Scientist: The target is phenylacetate-coenzyme A ligase from a Clostridiales bacterium: MDKVKGRSDDMLKIRGVNVFPSQIESVIVGNDKIGGHYQLVVRREGFADTLEVKVELVDAKILESFQDIEKLKKDLQHNLETVLGIQCKITILEPKTLERFVGKAQRIVDLRSK

The starting nanobody, numbered sequentially like the target, is: QVQLVESGGGLVQAGDSLRLSCAASGLTNSIFIMGWFRQAPGREREFVASIRWSTGTTYGTDSVKGRFAISRDNAKNTMYLQMNSLKPEDTAVYYCAALLRLRGVLDSTYWGQGTQVTVSS

Predicted complex (target, then binder):
């Protein structure tokens, strides 16, 4: 089992909206071009919090087509914003680019000053 | 970051040719793929053609196959679109786009301002 199910105790509140890692996972499972590894980065930028969602490609073959890369970005952007209810930045990484720590990948990096 | 400047658009007659240019400046060493997109009034932006920067491998959408040819000059960091046998349906703003890759990260797509191509019948 390559992901954990259930309501996460890692809930984030971003611009008044509750964001759960399970919402991100639901989008990732539904896209066959994206692997199960992801990272969420939260920042305070000016007067608003921002969310960046980093995902890994399953296979580097999509890099052969600019059209396919742009479609993937557009689809992920739409699907994530629909599920989360907030706009987010999508960062697509080549396979095996996210760090692997003992056990599980670090999923949440909250950089807001509090 | 990368800046992209298109040129070469204009008003032409059906059957004419045009050559578009896109000059890249800034962090050009990280350019992974460049391409052309176009947007006609009231329509979504659509892909036209692309070129893998290191290999020169090209791909073009079916509607322009055999009529448009994409190329590049690495020394000038410039991409070209040779458009032949133009049709009124090719009327659009043509955008240059670049995707950078840095340390395994596909960066944001960078876009030019666009250049208008108008093909009258």
């Amino acid at each position: 089992m390559d992901k954990v199910k259930g309501r996460s105790d890692d809930m984030l509140k971003i611009r008044g909206v509750n964001v759960f890692p399970s919402q991100i996972e639901s989008v990732i499972v539904g896209n066959d071009k994206i692997g199960g590894h992801y990272q969420l980065v939260v920042r305070r930028e000016g007067f608003a919090d921002t969310l960046e969602v980093k995902v890994e490609l399953v296979d580097a073959k999509i890099l052969e087509s600019f059209q396919d890369i742009e479609k993937l970005k557009k689809d992920l952007q739409h699907n994530l914003e629909t599920v989360l209810g907030i706009q987010c930045k999508i960062t697509i990484l080549e396979p095996k680019t996210l760090e692997r720590f003992v056990g599980k990948a670090q999923r949440i990096v909250d950089l807001r000053s509090k | 970051q990368v800046q992209l400047v298109e040129s070469g658009g204009g008003l032409v007659q059906a059957g004419d040719s045009l050559r578009l240019s896109c000059a890249a400046s800034g962090l050009t060493n990280s350019i992974f793929i460049m391409g052309w997109f176009r947007q006609a009034p009231g329509r979504e932006r659509e892909f036209v053609a692309s070129i893998r920067w290191s290999t020169g491998t090209t791909y073009g959408t079916d509607s322009v196959k055999g009529r448009f040819a994409i190329s590049r000059d690495n020394a000038k960091n410039t991409m070209y679109l040779q458009m032949n046998s133009l049709k009124p349906e090719d009327t659009a703003v043509y955008y240059c786009a670049a995707l950078l890759r840095l340390r395994g990260v596909l960066d944001s797509t960078y876009w030019g301002q666009g250049t208008q191509v108008t093909v009258s019948s």

Colleague: Every structure and binding outcome here is a computed prediction, not a measurement.

Scientist: In the first trial, do the binder replacements I to L at position 33 in CDR1 and R to H at position 52 in CDR2 favour binding or disfavour it?

Colleague: Neither, the prediction suggests, so we keep the starting design. Leucine rests against target F66 as isoleucine does, while histidine gives up arginine's hydrogen bond to the target's L63 backbone.

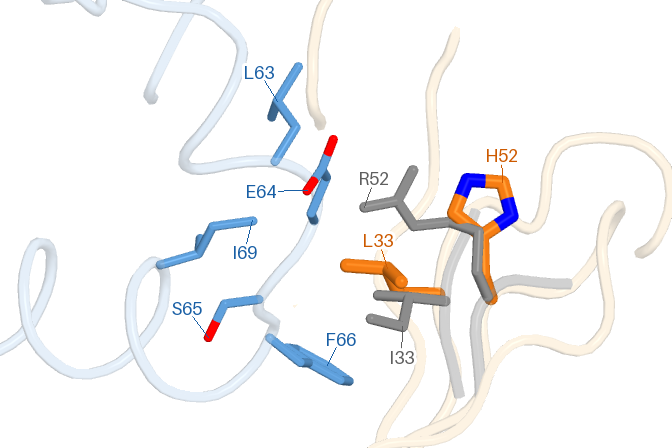
Replacements I to L at position 33 and R to H at position 52 near target L63 and F66, with old side chains gray, new ones orange and target residues blue. Only one of the repeated predictions is pictured each time, with dashes for its possible hydrogen bonds; the text goes by what most predictions agree on, which may be fewer bonds.

Scientist: Tell me whether I to V at position 33 gains or loses affinity.

Colleague: It loses predicted affinity and cannot be placed reliably on the target. Valine is one carbon smaller and may cover target F66 less well.

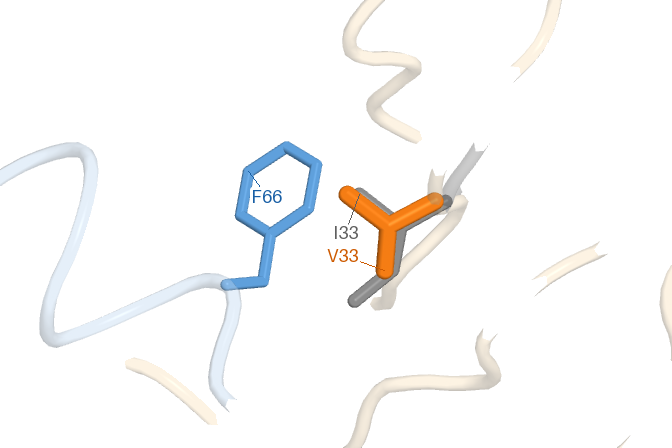
I to V at position 33, beside target F66.

Scientist: Take F to L at position 32 in CDR1, with R to L at position 101 and T to P at position 109 in CDR3. Stronger or weaker than the running best?

Colleague: Weaker, as modelled, with an uncertain pose. The original residues supply packing on target L63, a salt bridge to E94 and hydrogen bonds to E70 and K73, respectively, so any could matter.

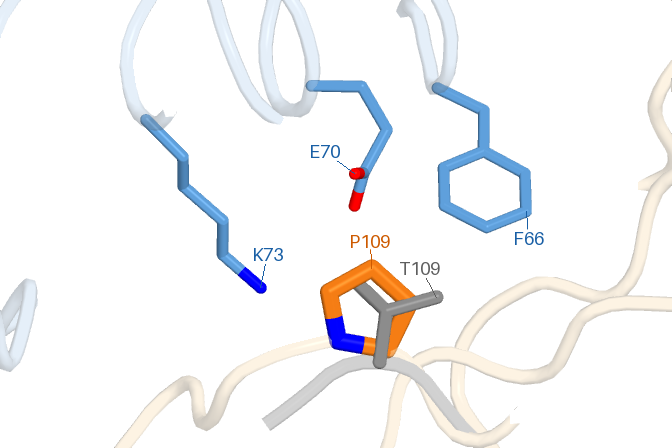
T to P at position 109, overlaid on the earlier pose near target F66, E70 and K73.

Scientist: Do L to G at position 99 and V to Q at position 105, both in CDR3, make association less stable?

Colleague: Yes, predicted stability falls, and no dependable pose emerges. Glycine removes the side chain touching target F66 and I69, while glutamine brings a polar group to target L93. Both plausibly cost hydrophobic contact.

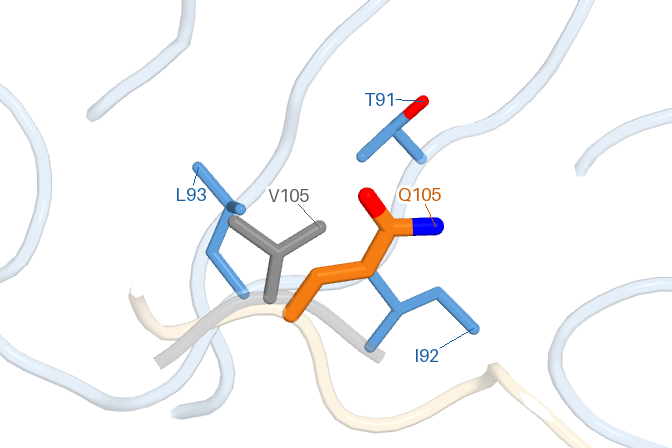
V to Q at position 105, near target T91, I92 and L93.

Scientist: Does I to V at position 33 with G to H at position 104 in CDR3 favour binding or disfavour it?

Colleague: Neither, by prediction, and the starting design stays. Valine touches target F66. Histidine keeps glycine's backbone hydrogen bond with target E94, adds another bond to it and lies against E94 and T97. Since valine alone does worse, histidine seems to compensate.

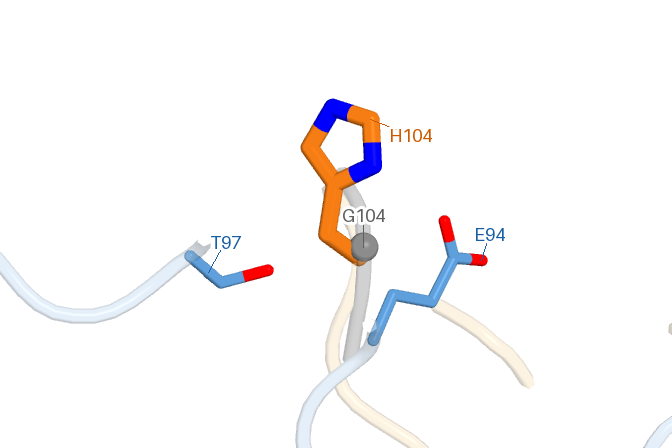
G to H at position 104, beside target E94 and T97.

Scientist: Is affinity gained or lost with R to F at position 101, G to M at position 104 and L to V at position 106?

Colleague: Lost, computationally, with no trustworthy pose. Phenylalanine cannot form the salt bridge to target E94, and valine may not reach target L63 and I92 as leucine does, but the effects cannot be separated.

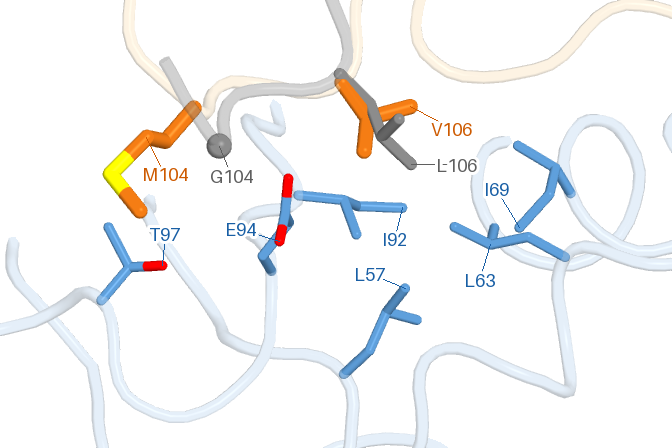
L to V at position 106 and G to M at position 104, near target L63, I92 and E94.

Scientist: Is the binder stronger or weaker with G to L at position 35 in CDR1 and L to W at position 99?

Colleague: Predicted weaker, and its placement is unclear. Binder G35 grazes target F66 and binder L99 already sits against it, so enlarging both may crowd that ring.

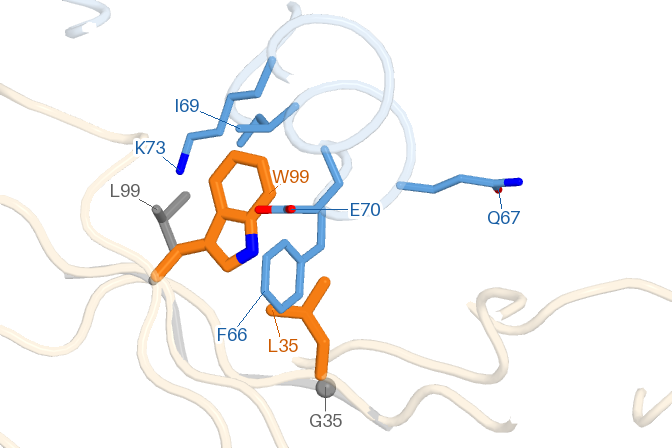
L to W at position 99 and G to L at position 35, overlaid on the earlier pose near target F66 and I69.

Scientist: Do I to N at position 33, R to L at position 101 and S to D at position 108 destabilise association?

Colleague: No, modelled association becomes far more stable, making this the running best. Asparagine keeps contact with target F66 and hydrogen-bonds to the L63 backbone, which isoleucine's side chain cannot do. Leucine trades the salt bridge with target E94 for packing. Aspartate pairs with target K89, where serine only brushed K73, and binder R52 gains a salt bridge to target E64. No single replacement can take the credit.

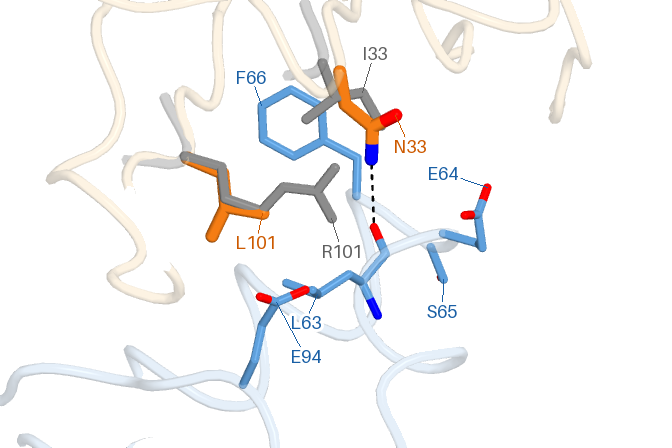
I to N at position 33 and R to L at position 101, near target L63, F66 and E94.

Scientist: Do G to M at position 104, D to Q at position 107 and D to W at position 108 favour or disfavour binding?

Colleague: They strongly disfavour predicted binding, leaving the pose unresolved. Removing two negative charges near target K73 and K89, including the K89 salt bridge, may contribute, as may the added bulk.

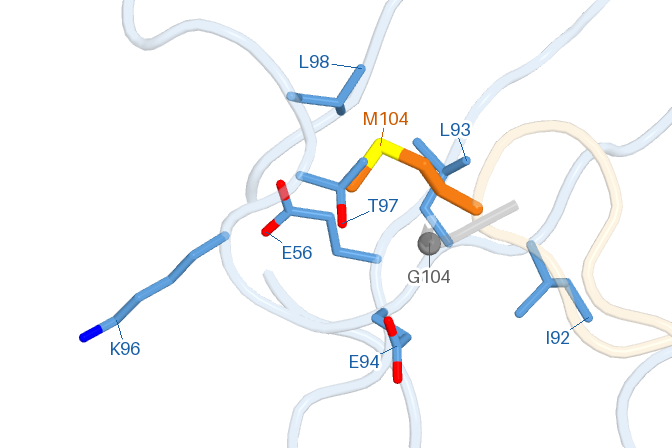
G to M at position 104, overlaid on the earlier pose near target E94 and T97.

Scientist: Tell me whether L to I at position 102 in CDR3 gains or loses affinity.

Colleague: It gains predicted affinity and becomes the running best. Neither residue steadily touches the target. Binder L106 gains contact with target K73, while binder D108 loses its bridge to target K89, so the contacts offer no clear explanation.

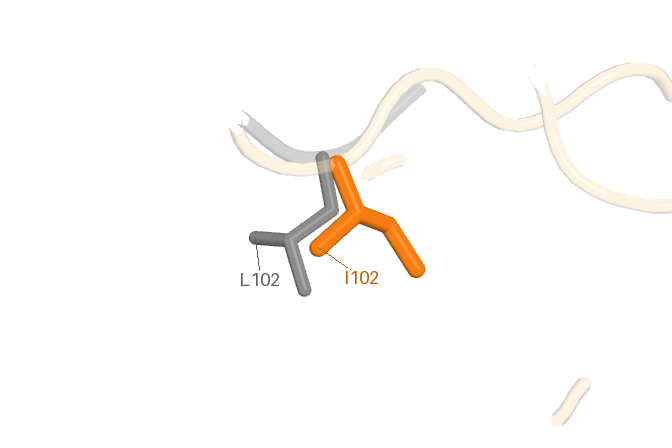
L to I at position 102, with no target residue close enough to draw.

Scientist: Is T to P at position 109, alone, stronger or weaker than the running best?

Colleague: Weaker, in the prediction. Proline still touches target E70 but, having no hydrogen-bond donor, loses threonine's bonds to E70 and K73, along with its F66 contact. Binder F37, S50 and D107 also lose contacts, and new bonds from binder N33 and D108 apparently fail to compensate.

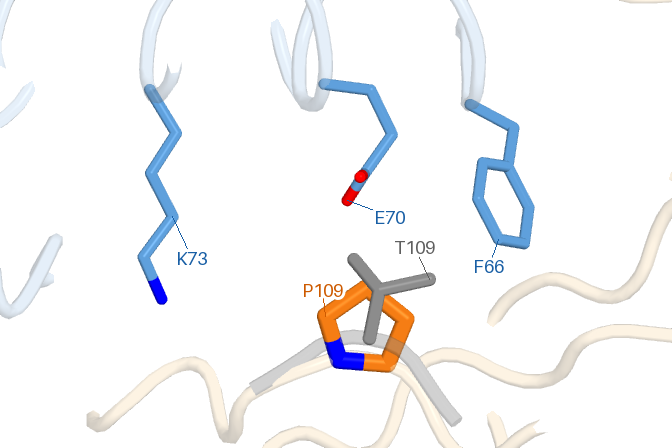
T to P at position 109, beside target F66, E70 and K73.

Scientist: Does L to F at position 101 make association less stable?

Colleague: Yes, far less stable as computed. Leucine touches target L63 and E94, phenylalanine only E94. Binder N33 loses its bond to target L63, and binder R52 its bridge to target E64, suggesting that the ring disturbs the surrounding fit.

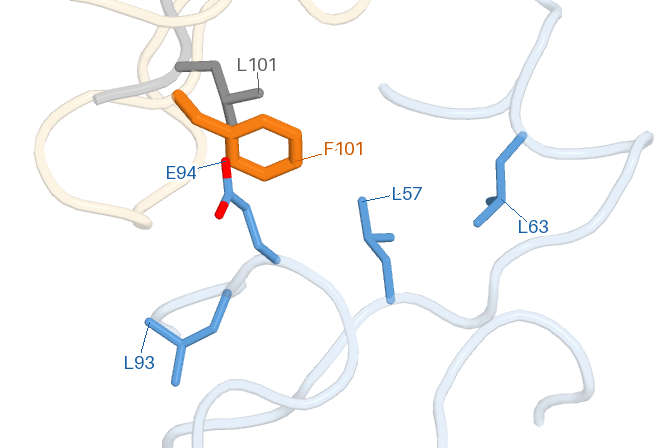
L to F at position 101, near target L63 and E94.

Scientist: Do Y to L at position 59 in CDR2 and L to Q at position 106 favour binding or disfavour it?

Colleague: They heavily disfavour it in the model, which finds no convincing pose. Tyrosine only skims target E64, whereas binder L106 nestles among target L63, I69, K73 and I92. Polar glutamine in that largely hydrophobic pocket is the likelier cause.

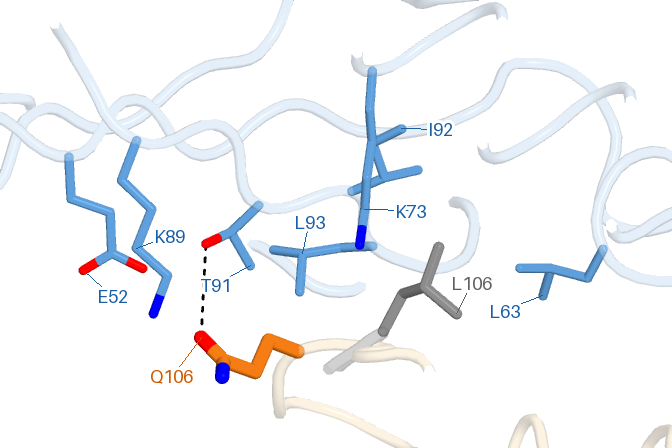
L to Q at position 106, near target L63, K73 and I92.

Scientist: Is affinity gained or lost with R to S at position 52 and I to L at position 102?

Colleague: Neither; expected affinity is about unchanged, and the running best stays. Serine replaces the salt bridge to target E64 with a hydrogen bond, and position 102 still makes no steady contact. Binder N33 and Y59 gain contacts while binder L106 loses target K73, perhaps balancing out.

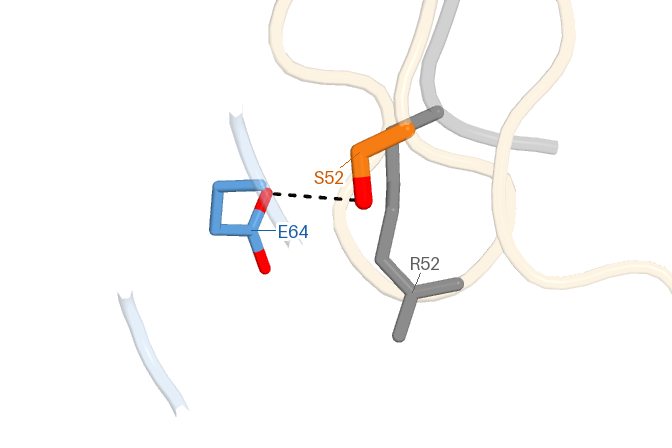
R to S at position 52, beside target E64.

Scientist: With R to I at position 52, Y to T at position 59 and T to D at position 109, is the binder stronger or weaker?

Colleague: Predicted about on par, so nothing carries forward. Isoleucine touches target E64 without a salt bridge, and position 59 loses its faint contact. Aspartate swaps threonine's packing and hydrogen bonds for a salt bridge to target K73, possibly a fair exchange.

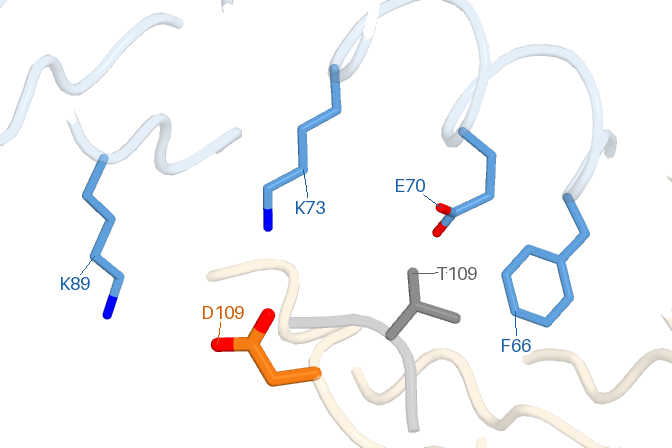
T to D at position 109, near target E70 and K73.

Scientist: Do S to Y at position 50 in CDR2, L to Y at position 101 and D to S at position 107 destabilise association?

Colleague: Yes, greatly, by prediction, and the pose is unreliable. Tyrosines may be too large where binder S50 meets target F66 and binder L101 meets target L63 and E94. Position 107 bonds to target K73 through its backbone, which serine could in principle preserve.

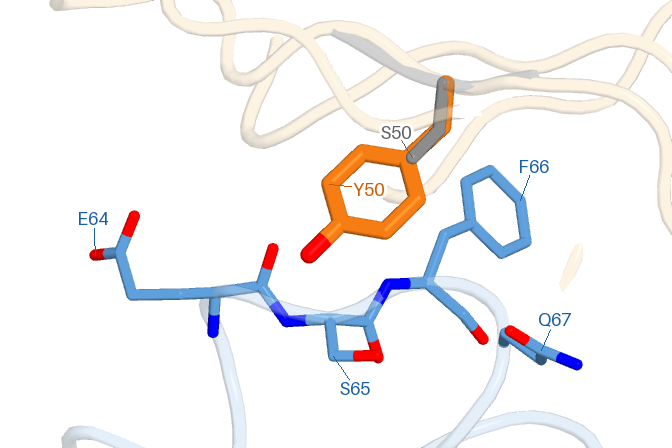
S to Y at position 50, overlaid on the earlier pose near target F66 and Q67.

Scientist: Tell me whether affinity rises or falls with M to V at position 34 in CDR1, L to M at position 101 and L to T at position 106.

Colleague: Computed affinity falls sharply. Position 34 hardly reaches target F66 either way, and methionine at 101 keeps target L63 but loses E94. Threonine adds a hydrogen bond to target I92 yet loses L63, I69 and K73, suggesting that an extra bond cannot replace leucine's packing.

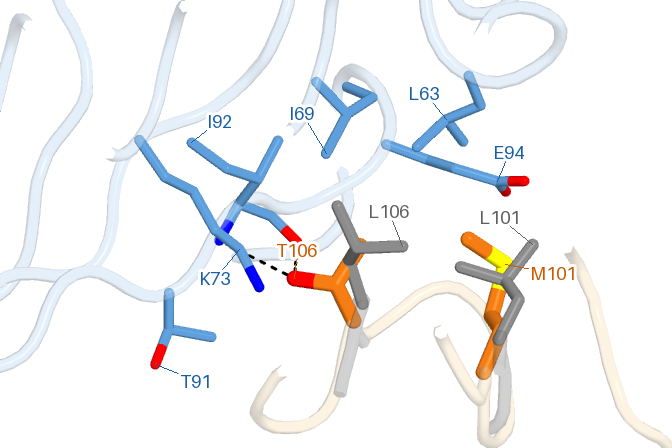
L to T at position 106 and L to M at position 101, near target L63, I69, I92 and E94.

Scientist: Does R to Q at position 52 give a stronger or weaker binder?

Colleague: A weaker one, as predicted. Neutral glutamine loses the salt bridge and scarcely reaches target E64. Other variants tolerate losing arginine, though, so charge alone may not explain it.

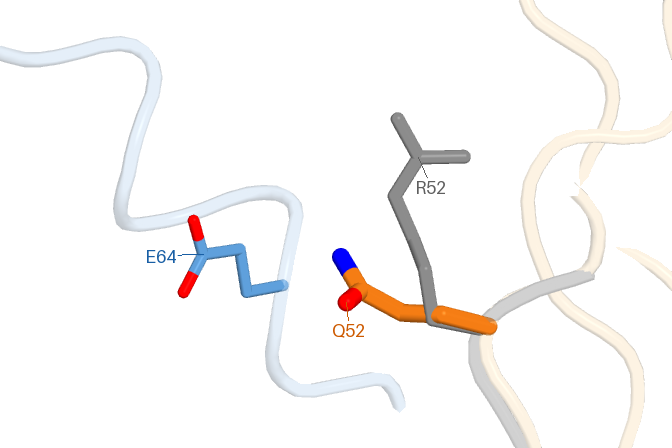
R to Q at position 52, beside target E64.

Scientist: Do R to P at position 52 and D to L at position 107 make association less stable?

Colleague: No, it is predicted to be more stable, and both carry forward. Proline gives up the bridge to target E64, and leucine loses the backbone bond to target K73, while binder N33 gains a bond to the target's E64 backbone. That bond also appears in unimproved variants, so the contacts leave this gain unexplained.

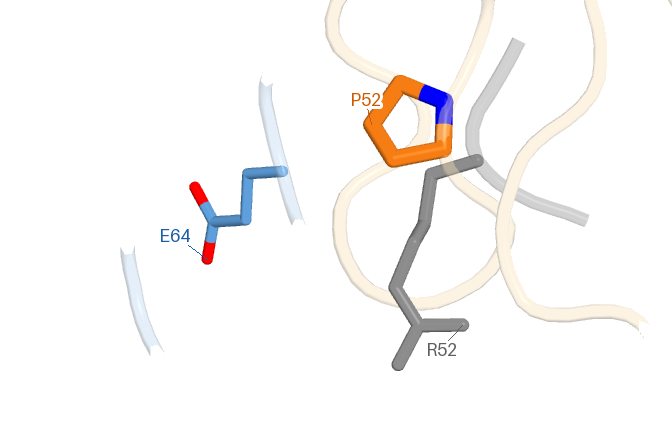
R to P at position 52, beside target E64.

Scientist: Which design is best overall?

Colleague: The one carrying N33, P52, L101, I102, L107 and D108: QVQLVESGGGLVQAGDSLRLSCAASGLTNSIFNMGWFRQAPGREREFVASIPWSTGTTYGTDSVKGRFAISRDNAKNTMYLQMNSLKPEDTAVYYCAALLLIRGVLLDTYWGQGTQVTVSS

Its predicted binding is far better than the starting design's, with moderate confidence in the interface.

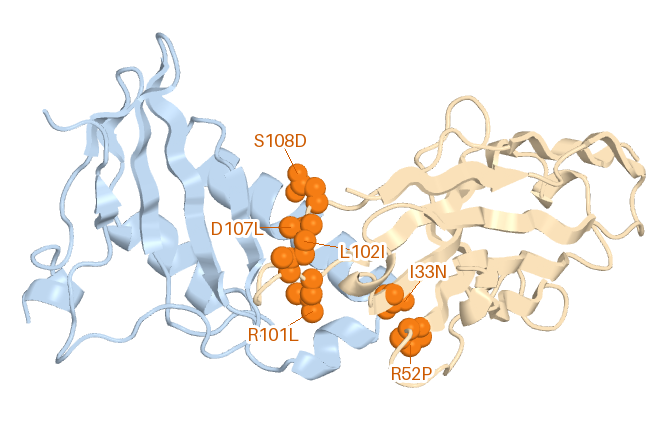
The final complex, with the target pale blue, the binder pale orange and side chains that differ from the start as orange spheres.

Scientist: What does this target want from a binder?

Colleague: The predictions favour a close fit around the target's helical F66, supplied by binder N33, F37, S50, A97 and L99, with asparagine also bonding to the nearby target backbone. In the framework, binder F47 meets target Q67 and binder E44 pairs with target K74.

Along target residues 92 to 94, they favour backbone hydrogen bonds from binder positions 104 and 106, with hydrophobic V105 and L106 and a leucine at 101. Binder position 109 seems to suit a polar side chain that engages target K73, while position 52 need not be charged.

They disfavour an aromatic ring at binder position 101, proline at 109 and, on its own, glutamine at 52. Combined replacements also suggest avoiding smaller or polar residues at 106, bulk at 35 and 50, and drastic size changes at 99.